Mutating a minibinder against holo-[acyl-carrier-protein] synthase

The target was holo-[acyl-carrier-protein] synthase from Trueperella: MRSRRVCSSTRRRASVRTDSTVFNTLAGGLGVDIVHIPAFAKQLQAPGTRFRSVFSATELRTARRRAGATGTLNHHLAARWAGKEAFIKAWSSALLGQPPAIEPDRVDFSEIQVLSDAYGRPYIHLTGTIASAFGTSRPAAVVSLSHDGDYAIAICQLKGES

The starting binder was a helical protein of 90 residues: MNRERIRRILAEVMGSERDAEIALKLIRRAYERARRRGDDVEEAFRRLFRRAFYNAHDSDAATIRKAIVFFGPEGMKRVVERVFEELERA

In silico complex, binder last:
Amino acid sequence: MRSRRVCSSTRRRASVRTDSTVFNTLAGGLGVDIVHIPAFAKQLQAPGTRFRSVFSATELRTARRRAGATGTLNHHLAARWAGKEAFIKAWSSALLGQPPAIEPDRVDFSEIQVLSDAYGRPYIHLTGTIASAFGTSRPAAVVSLSHDGDYAIAICQLKGES
Amino acid sequence: MNRERIRRILAEVMGSERDAEIALKLIRRAYERARRRGDDVEEAFRRLFRRAFYNAHDSDAATIRKAIVFFGPEGMKRVVERVFEELERA
């Protein structure tokens, strides 16, 4: 019958463990938003509304081009509004336990642009005050959009920058 | 200005009865918090705005973010002031 004490002597190198970076990648940021398209359309059409100003000129042009082929302008705009909200939620999620990075009255939603690449893939492009508050010279956000029937949905994920 | 008229203005400007009811509810809650804390209207307004962004995942918070877009920051402050005045009279 053997019984041994394990040798207590160990040699360790100073660890530059990425233990804290695990939280960065895991706690990055995730946001989702769902939009009821008819209700959204009514808000966009409210007389004298400022609500259309949440879209950049580029976003409006792109949505009109796509709708011209299918007649679905409100679907495209609703999906992009959902994308902006999902980004805000993802950003808030990434700031867990911290105050907002930007005062809410300084938020200009047209600076959170949901654009399409040459192949129609959606992406987030930040400008102005939002870009300055978010930081970094390149976007870290990933977005996915969908719509079906009366609903548009967006999911946004922030990857941590380490 | 009475509560029903304030609600109708909110609904007309926002294009949504539902969002107007939610916004009014949240402003009334901000009033009750301000009374307990001894805040003036300016401080209560700032706390309401920060809570909307701080609790970004709450669907009610999204309504305040939209209200700020519909009215602008100064317009939304005036809405808050009007609701507070009405609640004081009640």

The site combined a hydrophobic patch (target F51, V54, W81 and F109), polar Q43, E85 and K89, and a proline-rich stretch around P104. All structures and binding outcomes were computed, and none was tested experimentally. Each step mutated the best design so far, called the parent.

Introduced into the binder, R7L+F53M improved predicted affinity and was kept. Position 7, in helix 1, made no lasting contact either way. In helix 3, methionine retained target P104 and V107 but gave up I88 and P100. The binder shifted, bringing its V69 against target W81 and its F70 against target F40, which may explain the gain.

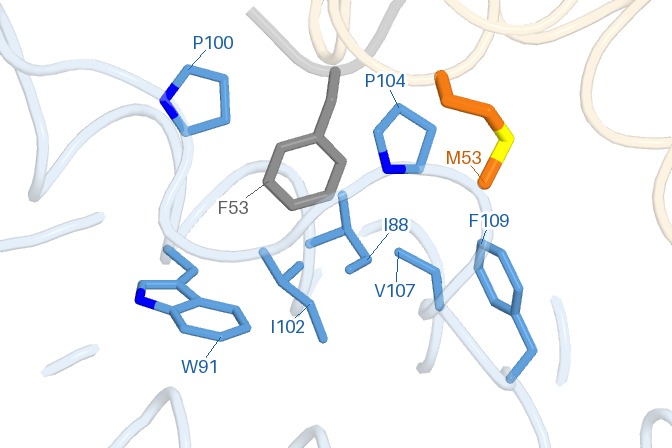
F53M near target I88, P100, P104 and V107, with the old side chain gray, the new one orange and target residues blue. Throughout, dashed lines are the polar contacts of just the one model drawn; the text goes by what most predictions agree on, which may be fewer bonds.

The F49E+R50Q variant's engagement with the target was predicted to fade, so the parent stayed. In helix 3, F49 had rested on target P104 and D105, and binder R50 had formed a salt bridge with target E103. Glutamate only grazed D105, a poor partner for another acid, and glutamine held no contact.

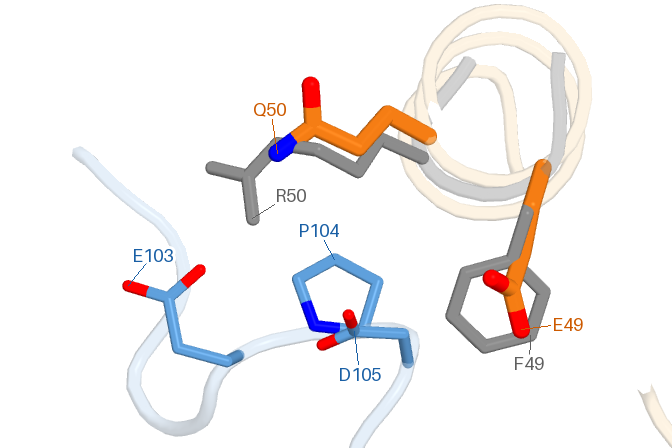
F49E+R50Q beside target E103, P104 and D105.

In modeled binding, F70Y+F71W made the binder far inferior to the parent and was dropped. In helix 4, F70 had occupied the hydrophobic patch, while F71 lay against target Q43, A46, G48 and T49. The variant could not be placed reliably, so crowding by the larger side chains was only a conjecture.

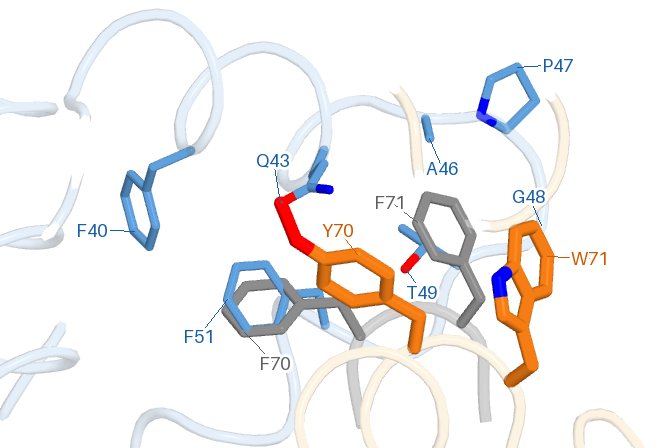
F70Y+F71W with target F40, Q43, A46 and F51.

The next pair, K66R+F70M, outperformed the parent in predicted binding and was carried forward. In helix 4, arginine kept lysine's contacts with target Q43 and W81 and added packing against F40 and Q43. Methionine gave up target L44 and F55 but held the rest of the patch and a backbone hydrogen bond to target R50. The backbone of binder M14 regained a bond to Q43. A broad guanidinium group beside a flexible hydrophobic chain may have fitted better, though neither mutation was tested alone.

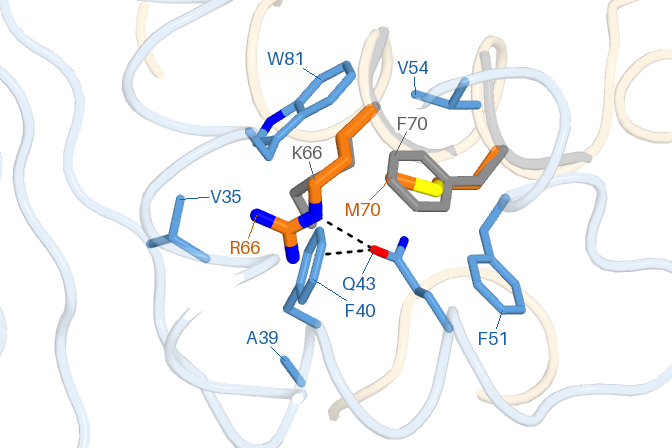
K66R+F70M among target F40, Q43, F51, V54 and W81.

Carrying A56V+H57F, the modeled complex appeared about as stable as the parent's, and the parent was retained. In the loop after helix 3, valine pressed more closely on target I88, K89 and S92. Phenylalanine reached target S92 and S93 but lacked histidine's hydrogen bond to the K89 backbone. Added packing perhaps offset the lost bond.

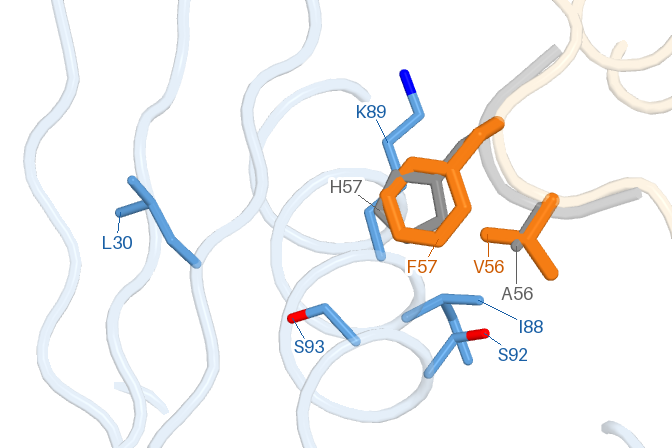
A56V+H57F near target I88, K89, S92 and S93.

M70L+P73R left predicted binding essentially unchanged and was not adopted. Leucine kept target F51 and V54 while trading F40 and W81 for Q43, suggesting that another aliphatic side chain could serve. In helix 5, arginine replaced a disengaged proline and merely brushed target D105.

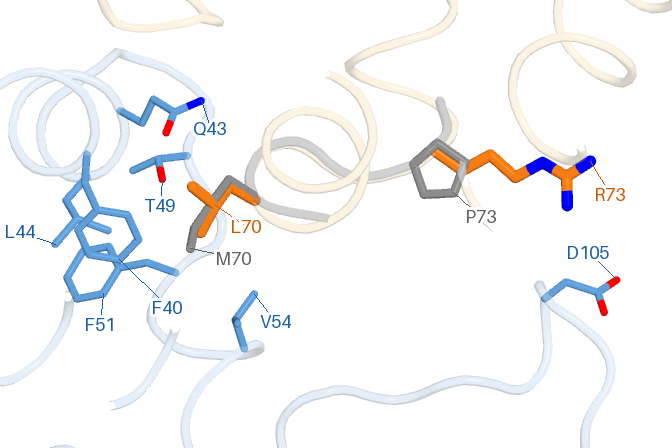
M70L+P73R with target Q43, F51, V54 and D105.

Once introduced, G15Q+A67S severely compromised predicted affinity and was discarded. G15, in the loop after helix 1, had skirted target P38, A39, K42 and Q43, and A67 in helix 4 also lay near Q43. Space may have been tight, but no dependable structure emerged to show this.

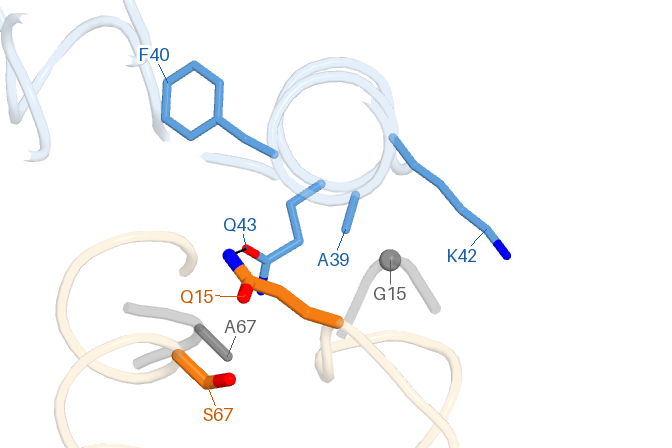
G15Q+A67S with target A39, F40, K42 and Q43.

The G15F+D19L variant's predicted engagement faded sharply, leaving the parent in place. Phenylalanine lay against target K42, Q43 and A46, while position 19 in helix 2 remained peripheral. Binder V13 lost its backbone bond to Q43, and binder R66 left target F40 and W81. The ring seemingly gained contacts at its neighbors' expense.

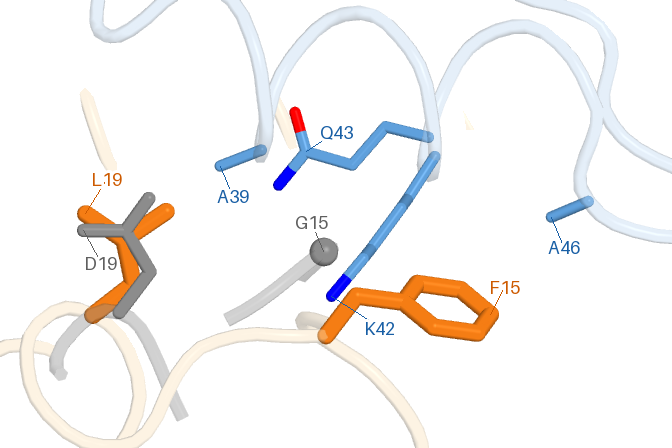
G15F+D19L near target A39, K42, Q43 and A46.

In computed binding, A62R+R66V was far inferior to the parent and was rejected. In helix 4, R62 gained a salt bridge to target D33 that alanine could not make, but approached the like-charged target K89. Valine seemed too short to replace R66's packing and could not donate its hydrogen bond. The binder shifted, and its V13 and M14 both lost their bonds to target Q43.

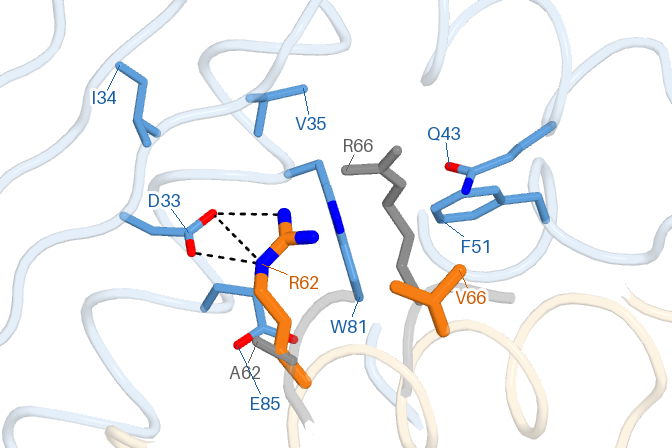
A62R+R66V among target D33, Q43, W81 and E85.

The pair E12S+A67Q greatly underperformed the parent in the prediction and was set aside. Serine in helix 1 lost only a faint contact with target A46. Glutamine formed a new hydrogen bond to target Q43, but those from binder V13 and M14 vanished, suggesting competition for one partner.

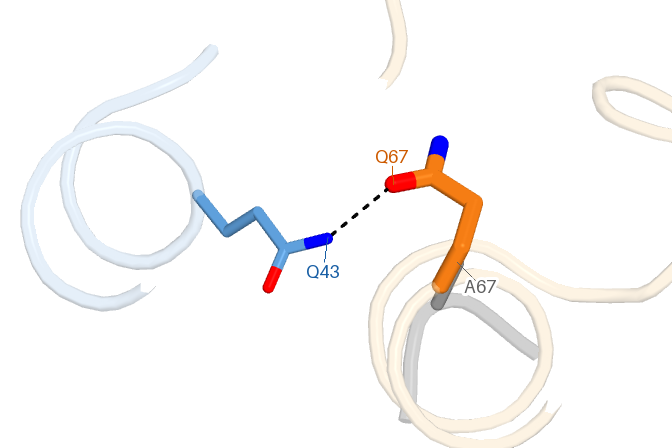
A67Q beside target Q43.

With H57Y+R65S, the modeled complex appeared much less stable, so the parent stood. Tyrosine lost histidine's hold on target K89, and serine in helix 4 removed the salt bridge to target E85. Since phenylalanine had been tolerated at position 57, the missing bridge was a plausible cause, though tyrosine could have contributed.

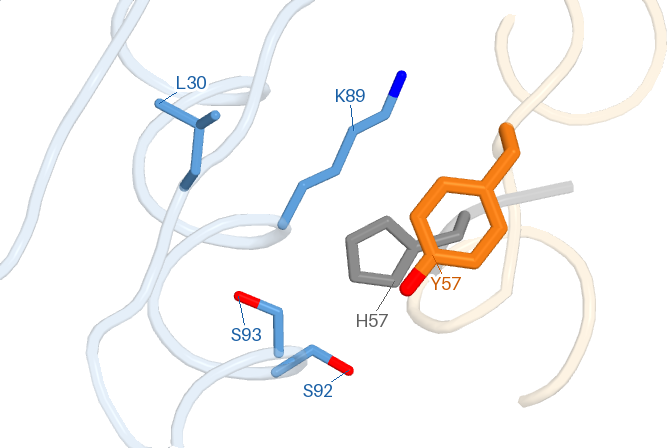
H57Y near target L30, K89, S92 and S93.

G15S+Y54R made predicted binding much weaker and was not kept. Serine pressed on target A39 and Q43, and binder M14 lost its bond to Q43. In helix 3, Y54 had covered target P100 and P104 and hydrogen-bonded to E103, whereas arginine did neither. Aromatic rings stack well on proline, so that loss probably mattered too.

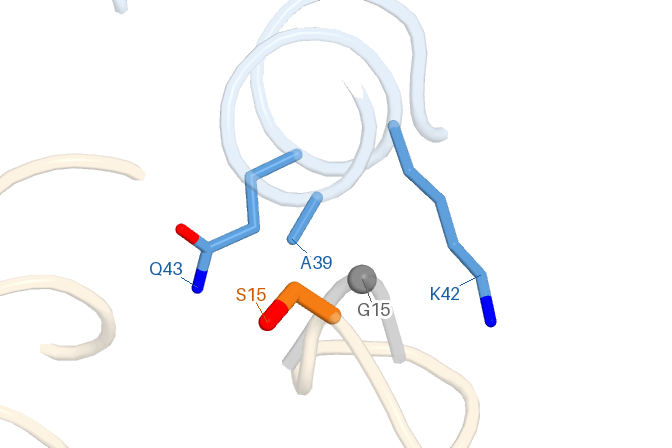
G15S beside target A39, K42 and Q43.

Placed in the parent, R65H+F71L gave a much lower predicted affinity and was abandoned. Histidine packed against target E85 and F109 but reduced the salt bridge to a hydrogen bond. Leucine only skimmed the target loop around G48, which the flat ring of F71 had apparently covered better.

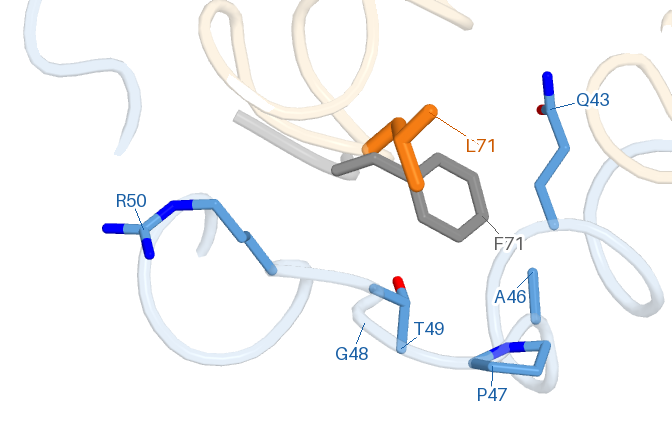
F71L with target Q43, A46, P47, G48 and T49.

The A67E+G72M variant's engagement was expected to fall steeply, and the parent remained. A67 had lightly touched target Q43, and G72, in the loop after helix 4, had brushed target R50. Both positions gained bulk, but without a trustworthy bound structure the contacts offered no explanation.

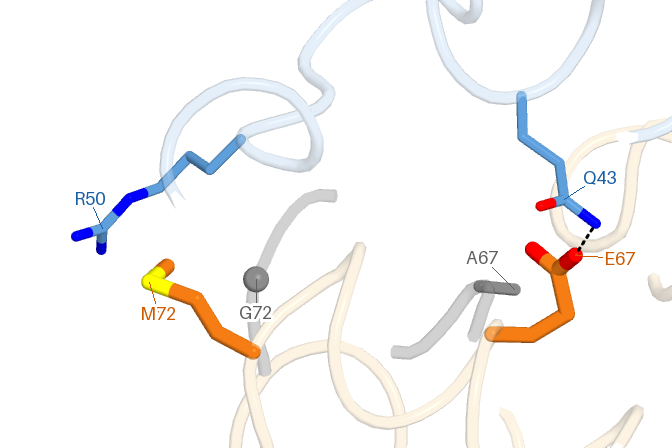
A67E+G72M with target Q43 and R50.

For predicted binding, R66V+G72D left the binder far inferior to the parent and was dropped. No reliable placement was found. Valine removed the side chain that had engaged target F40, Q43 and W81, and aspartate may have restricted a loop that relied on glycine's flexibility.

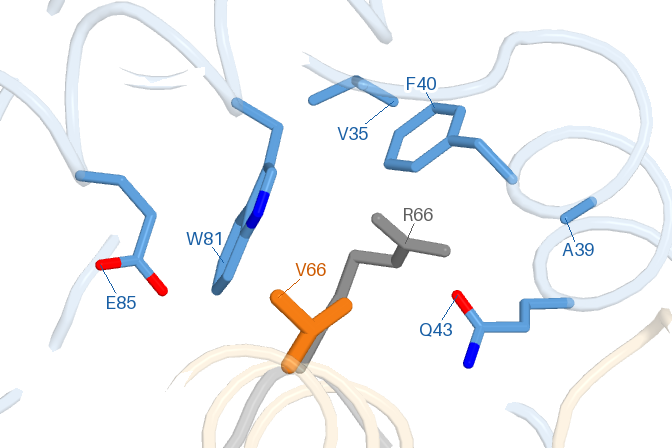
R66V, laid onto the parent's pose, near target F40, Q43 and W81.

The best design, predicted to bind far better than the start, carried R7L+F53M+K66R+F70M: MNRERILRILAEVMGSERDAEIALKLIRRAYERARRRGDDVEEAFRRLFRRAMYNAHDSDAATIRRAIVMFGPEGMKRVVERVFEELERA

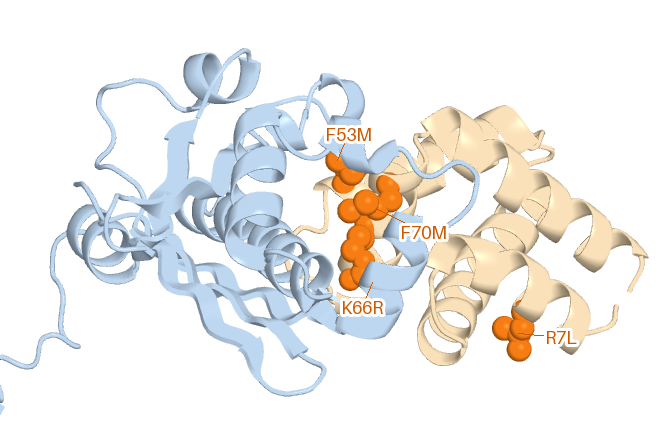
The final complex, with the target pale blue, the binder pale orange and the mutated side chains as orange spheres.

The predictions favored an interface centered on binder helix 4: R65 paired with target E85, R66 reaching target F40, Q43 and W81, V69 and methionine or leucine at 70 in the hydrophobic patch, and phenylalanine at 71. From helix 3, they favored F49, M53 and Y54 around target P104, with binder R50 bridging to target E103. Binder position 57 accepted histidine or phenylalanine against target K89.

Because mutations came in pairs, each individual preference remained an inference. The models argued against enlarging binder G15, A67 or G72, shortening the interface arginines, putting charges in place of the helix 3 aromatics, or using larger rings at 70 and 71. They also disfavored new contacts won at the cost of the backbone hydrogen bonds from binder V13 and M14 to target Q43.